Designing a minibinder against rubrerythrin

This site on rubrerythrin from Eubacteriales poses a problem of mixed chemistry. Its helices display nonpolar side chains among lysines and acidic residues, so a partner that covers the greasy surface also has to accommodate the nearby charges. The binder is a 67-residue minibinder that meets the site with two helices and a loop. All structures and effects on binding described here are computed, and none has been measured.

Target sequence: MAYNIIDLMNKIILVAKKRKEMYEKIRFSTSRTMKVSVVATILVKDVQKTIDYYEQLKIEIEKDEEEIDFFIYDKISFLINTFQRRFISPDIQDTEELLKFSLDFEKQVVALYIDIQGRIIQKEEDHKTKTYKILCEIIEKKQNHIKNLQKFIKK

Starting binder sequence: MSIEELFDELTDMLADLMSSVLDDDDIDDDKEEEIKELIQLFMRLDDGEIDEETIKEFIEKAKEIMK

Each round mutates the best design so far and is compared with it. Round 1 changes binder Asp47 to Glu, at a loop position that rests against target Thr33. Predicted binding is about the same, and Asp stays. The longer glutamate hydrogen bonds to target Thr33 and the backbone of Met34 and Lys35, but these bonds may do little more than replace bonds to water.

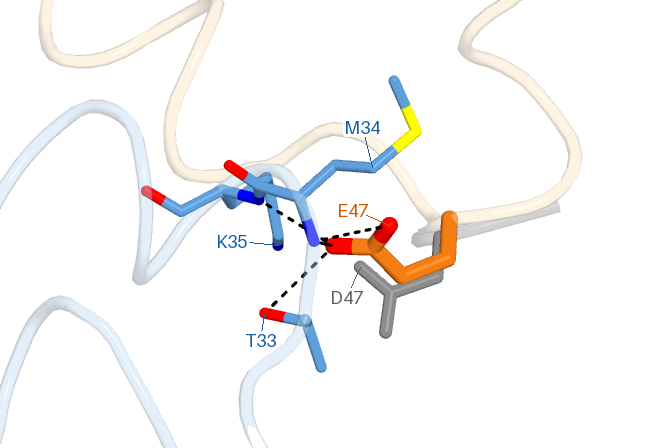
Asp47 to Glu, with the old side chain in gray, the new one in orange and target Thr33, Met34 and Lys35 in blue. The close-ups each come from a single predicted structure, whose polar contacts are dashed; the discussion ignores those that don't recur across predictions.

Round 2 combines Leu22 to Lys in the binder's first helix with Lys36 to Arg in its second. Leu22 nestles among target His145, Asn148, Leu149 and Phe152, while Lys36 lies against target Lys151 and Phe152. The pair is predicted to weaken binding greatly and is dropped. Lys22 forms a salt bridge with target Asp46 but leaves Leu149 and Phe152, and Arg36 holds a positive charge near target Lys151. Lost nonpolar packing and charge repulsion could both contribute.

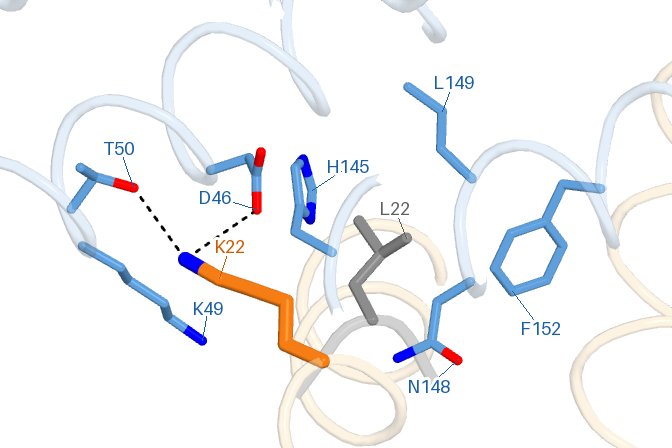
Leu22 to Lys, with target Asp46, His145, Asn148, Leu149 and Phe152.

Round 3 changes Leu45 to Val in the binder's loop, where the backbone hydrogen bonds to target Lys35. The variant is predicted to bind about as tightly, so Leu remains. Valine keeps the bond, as expected of an interaction made through the main chain.

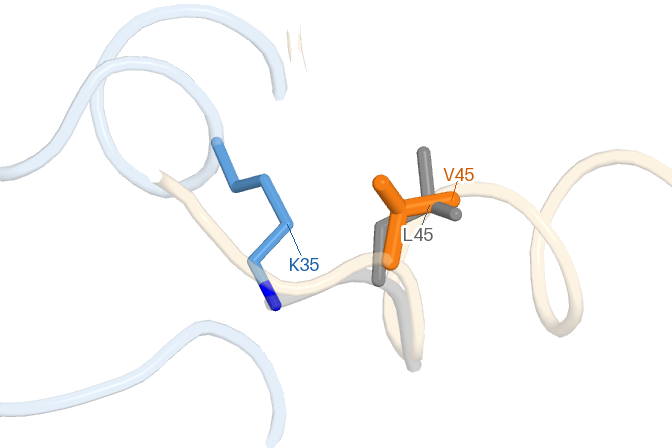
Leu45 to Val beside target Lys35.

Round 4 pairs Asp12 to Lys with Ile39 to Arg. On the first helix, Asp12 forms a salt bridge with target Lys45, and on the second, Ile39 touches target Phe152. This design is predicted to bind more weakly and is set aside. Lys12 finds no lasting partner, while Arg39 stays against target Phe152 and hydrogen bonds to the backbone at the target's C-terminus. Binder Asp23 also loses its salt bridge to target Lys49. The lost ion pairs and the charge beside an aromatic ring are both plausible costs.

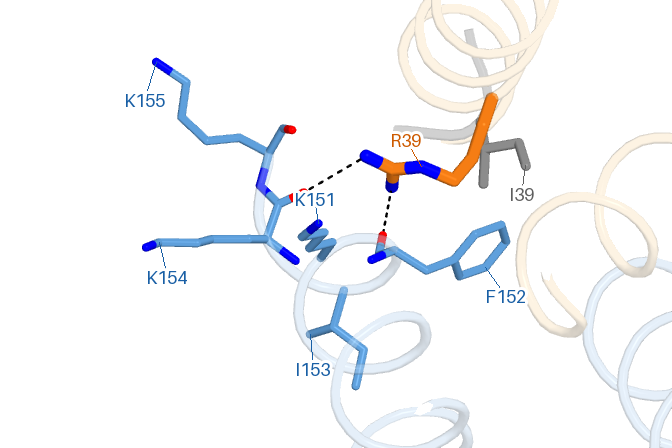
Ile39 to Arg, with target Phe152, Lys154 and Lys155.

Round 5 changes Met18 to Asp in the first helix, where methionine spans target Ile42 and Phe152. Predicted binding is far weaker, and Met is retained. Aspartate still touches target Ile42, but it no longer reaches Phe152 and sits near the target's Asp46. Stripping water from a carboxylate next to a like charge is probably expensive.

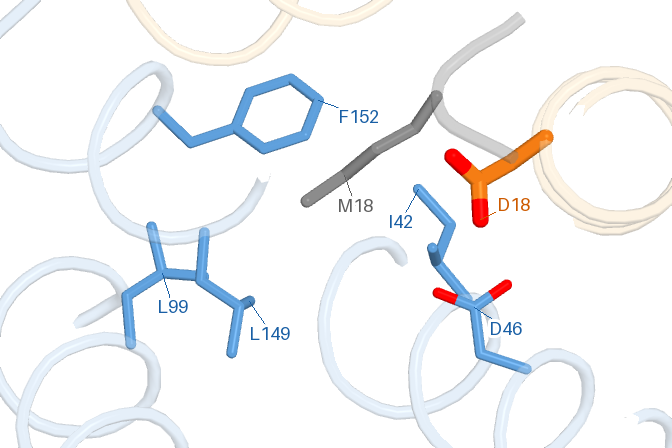
Met18 to Asp among target Ile42, Asp46, Leu99 and Phe152.

Round 6 makes the mutations Asp12 to Asn and Phe42 to Val. Asp12 pairs with target Lys45, and Phe42, on the second helix, covers target Lys35 and Val38. Together they are predicted to weaken binding, and neither is kept. Asn12 offers a hydrogen bond in place of the salt bridge, and the smaller Val42 reaches only target Val38. Either loss could account for the result.

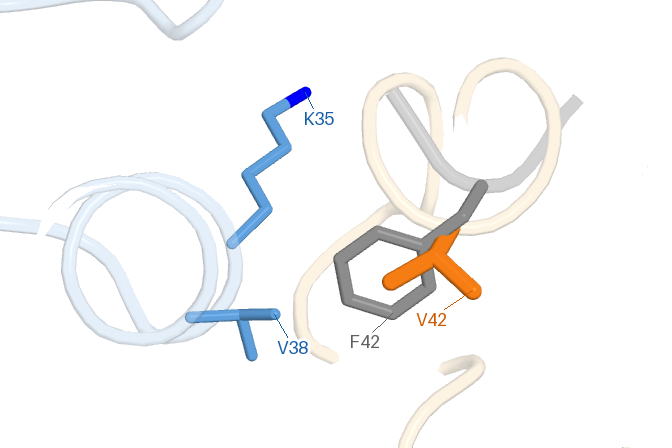
Phe42 to Val beside target Lys35 and Val38.

Round 7 changes Lys36 to Ile, where the second helix meets target Lys151 and Phe152. The variant is predicted to bind more tightly and becomes the best design so far. Isoleucine touches the same residues, and binder Gln40 gains contact with target Lys154. A likely reason is that isoleucine supplies nonpolar surface for the ring without bringing a positive charge to this lysine-rich stretch.

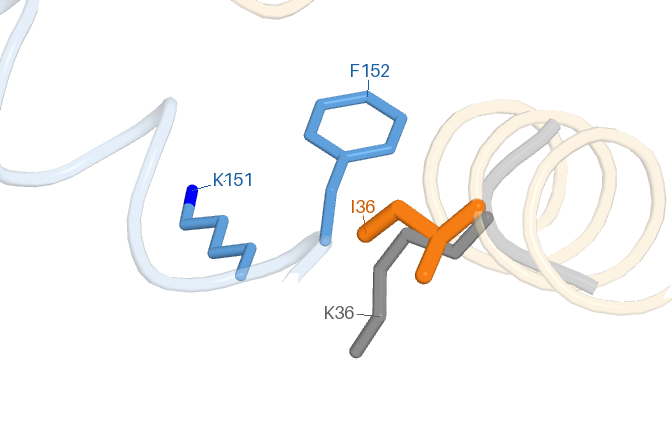
Lys36 to Ile beside target Lys151 and Phe152.

Round 8 changes Asp23 to His at the end of the first helix. The aspartate forms a salt bridge with target Lys49 but also lies near target Asp46. Predicted binding hardly moves, so Asp stays. Histidine hydrogen bonds to that Asp46 and leans on Lys49, so relief from repulsion may offset the lost salt bridge.

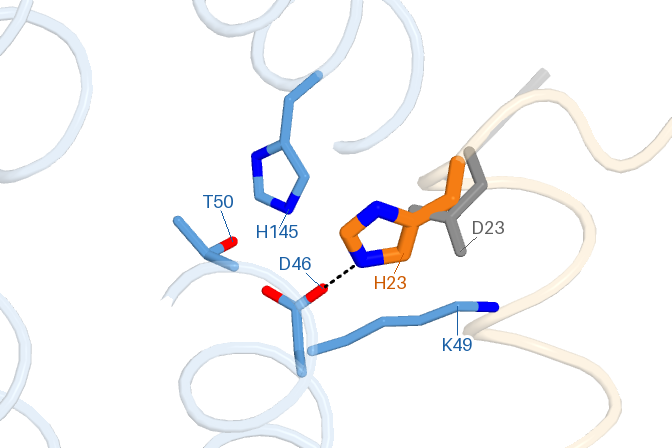
Asp23 to His, with target Asp46, Lys49, Thr50 and His145.

Round 9 changes Met18 to Val, at the position facing target Ile42 and Phe152. Binding is predicted to be much the same, and Met remains. Valine touches both residues, which suggests that a smaller side chain can serve here if it is nonpolar.

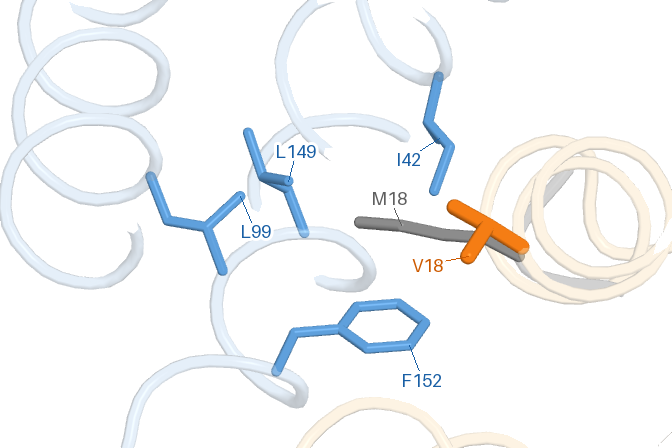
Met18 to Val among target Ile42, Leu99, Leu149 and Phe152.

Round 10 combines Ser19 to Thr in the first helix with Asp24 to Gly in the following loop. Ser19 hydrogen bonds to target Lys49, and Asp24 to target Asn144. The pair is predicted to strengthen binding and is carried forward with Ile36. Thr19 keeps its hydrogen bond and also fits against target Asp46 and Lys49, while Gly24 only grazes target Asn148. The added methyl group or a freer, less acidic loop may help, but the effects cannot be separated.

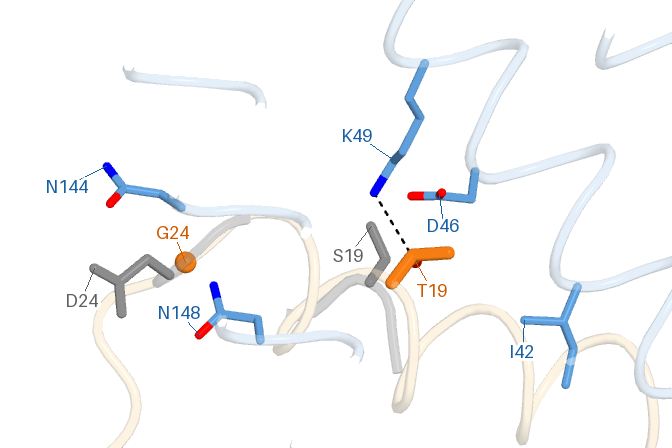
Ser19 to Thr and Asp24 to Gly, with target Asp46, Lys49, Asn144 and Asn148.

Round 11 joins Asp23 to His with Asp47 to Glu. Asp23 sits by target Asp46 and Lys49, and Asp47 by target Thr33. The prediction shows no clear change in binding, and neither is adopted. His23 hydrogen bonds to target Asp46, and Glu47 to target Thr33 and the adjoining backbone. These bonds may only repay the lost salt bridge and displaced water.

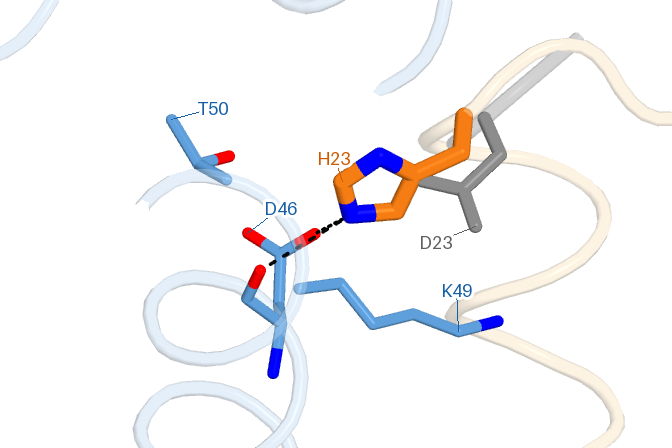
Asp23 to His near target Asp46, Lys49 and Thr50.

Round 12 applies Asp47 to Glu alone, again next to target Thr33. Predicted binding stays level, and Asp is retained. Glutamate makes the hydrogen bonds seen in round 1 and lies along target Thr33, Met34 and Lys35, so added contact here seems to bring little.

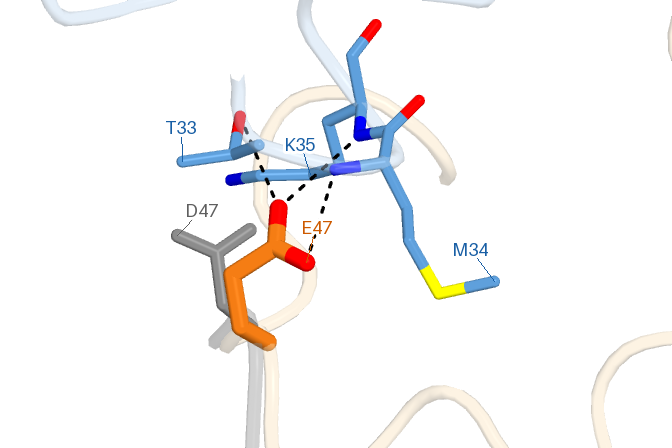
Asp47 to Glu near target Thr33, Met34 and Lys35.

Round 13 pairs Leu22 to Asn with Asp47 to Phe. Leu22 now contacts target Asp46, Asn148, Leu149 and Phe152, and Asp47 still meets target Thr33. The design is predicted to bind more weakly and is discarded. Asn22 hydrogen bonds to target Asp46 but loses Phe152, while Phe47 simply rests on target Thr33. As in round 2, lost leucine packing is a likely cause, though neither round isolates it.

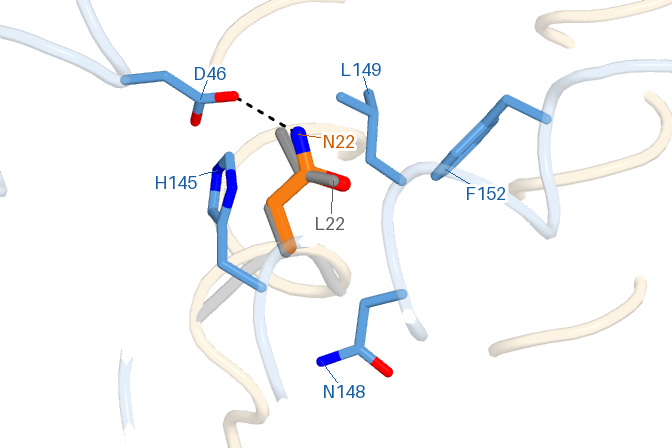
Leu22 to Asn, with target Asp46, Asn148, Leu149 and Phe152.

Round 14 changes Ile39 to Lys, at a position touching target Phe152. The mutation is predicted to weaken binding, so Ile stays. Lysine keeps that contact and hydrogen bonds to the backbone of target Phe152 and Lys155. However, binder Gln40 loses its bond to the target backbone, and binder Met43 parts from target Leu99. Taken with round 4, this suggests that a long, positive side chain suits this lysine-rich end poorly.

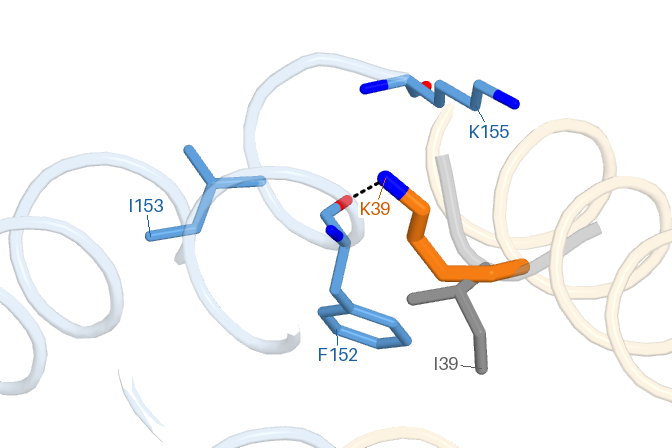
Ile39 to Lys beside target Phe152, Ile153 and Lys155.

Round 15 combines Met18 to Val with Asp23 to His. Met18 now reaches target Leu99 as well as Ile42 and Phe152, and Asp23 pairs with target Lys49. With predicted binding essentially unchanged, neither is kept. Val18 gives up target Leu99, His23 hydrogen bonds to target Asp46, and binder Asp25 takes over the salt bridge. The gains and losses appear to balance.

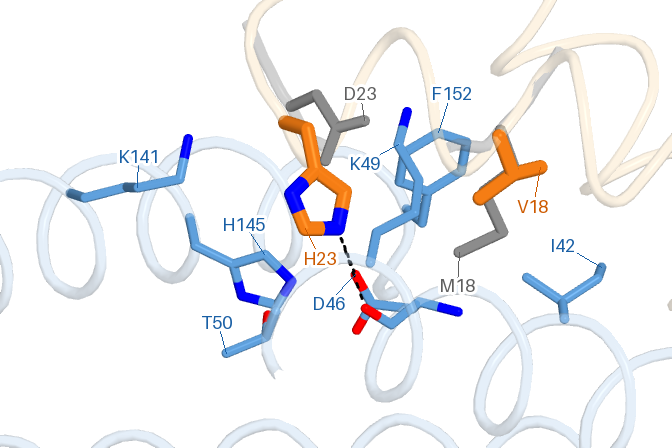
Met18 to Val and Asp23 to His, with target Ile42, Asp46, Lys49 and Phe152.

Round 16 makes Asp23 to His alone, replacing the partner of target Lys49. The variant is predicted to bind about equally well and is not adopted. Histidine hydrogen bonds to the side chain and backbone of target Asp46 and touches target Lys49 and Thr50, apparently another even trade.

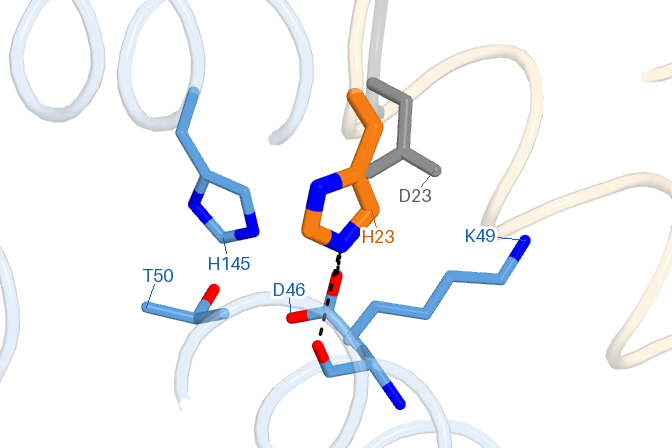
Asp23 to His beside target Asp46, Lys49 and Thr50.

Round 17 changes Ile3 to Tyr in the first helix and Asp25 to Glu in the loop after it. Neither original residue has a lasting contact with the target. Predicted binding is similar, and both originals remain. Tyr3 reaches target Met34 and Glu25 brushes target Lys49, contacts that may be too peripheral to matter.

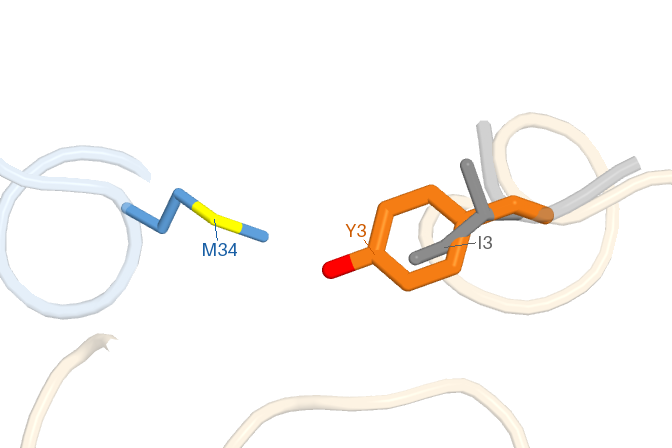
Ile3 to Tyr beside target Met34.

Round 18 pairs Met18 to Ile with Gln40 to Met. Met18 touches target Ile42, Leu99 and Phe152, while Gln40, on the second helix, hydrogen bonds to the backbone of target Phe152 and rests on target Lys154. Weaker binding is predicted, and the pair is dropped. Ile18 loses target Leu99, and Met40 gives up the hydrogen bond and only skims the surface. Because valine is tolerated at position 18, the loss of Gln40 is the likelier cause, although it is not tested alone.

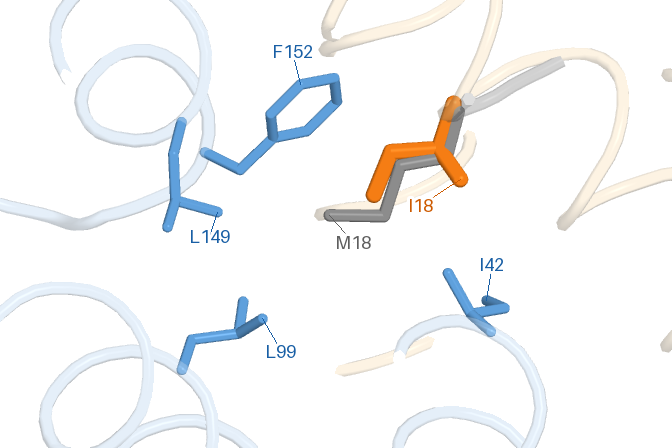
Met18 to Ile among target Ile42, Leu99, Leu149 and Phe152.

The best design overall carries Ser19 to Thr, Asp24 to Gly and Lys36 to Ile. It is predicted to bind more tightly than the starting design, and its interface is modelled with confidence.

Final binder sequence: MSIEELFDELTDMLADLMTSVLDGDDIDDDKEEEIIELIQLFMRLDDGEIDEETIKEFIEKAKEIMK

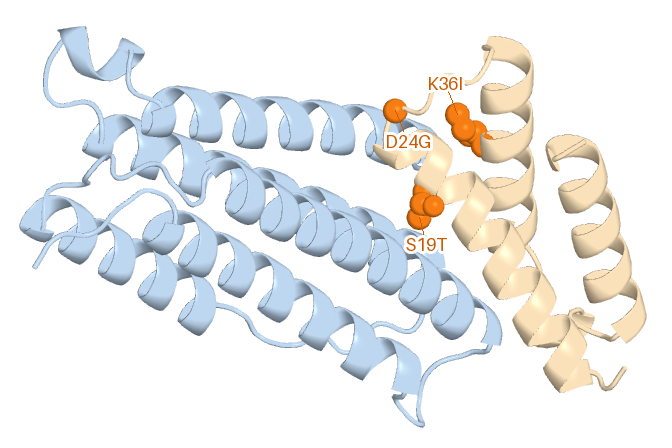
The final complex, with the target in pale blue, the binder in pale orange and the side chains that differ from the start as orange spheres.

The predictions favor a binder that covers target Ile42, Leu149 and Phe152 with nonpolar side chains: Met or Val at binder position 18, Leu at 22, and Ile at 36 and 39. Binder Phe7, Phe42 and Met43 extend this surface toward target Val38 and Leu99, although none is tested alone. Around it, the favored design keeps Asp12 opposite target Lys45, Gln40 bonded to the target backbone, and Thr19 against target Lys49 together with Gly24 in the binder's loop, all on the evidence of paired mutations.

The alternatives tried at binder positions 3, 23, 25 and 45, and Glu at 47, leave predicted binding about where it is. The changes to avoid are a negative charge at position 18, a positive charge at 39 and probably at 36, and probably a polar residue at 22, even when the replacement offers a new hydrogen bond or salt bridge.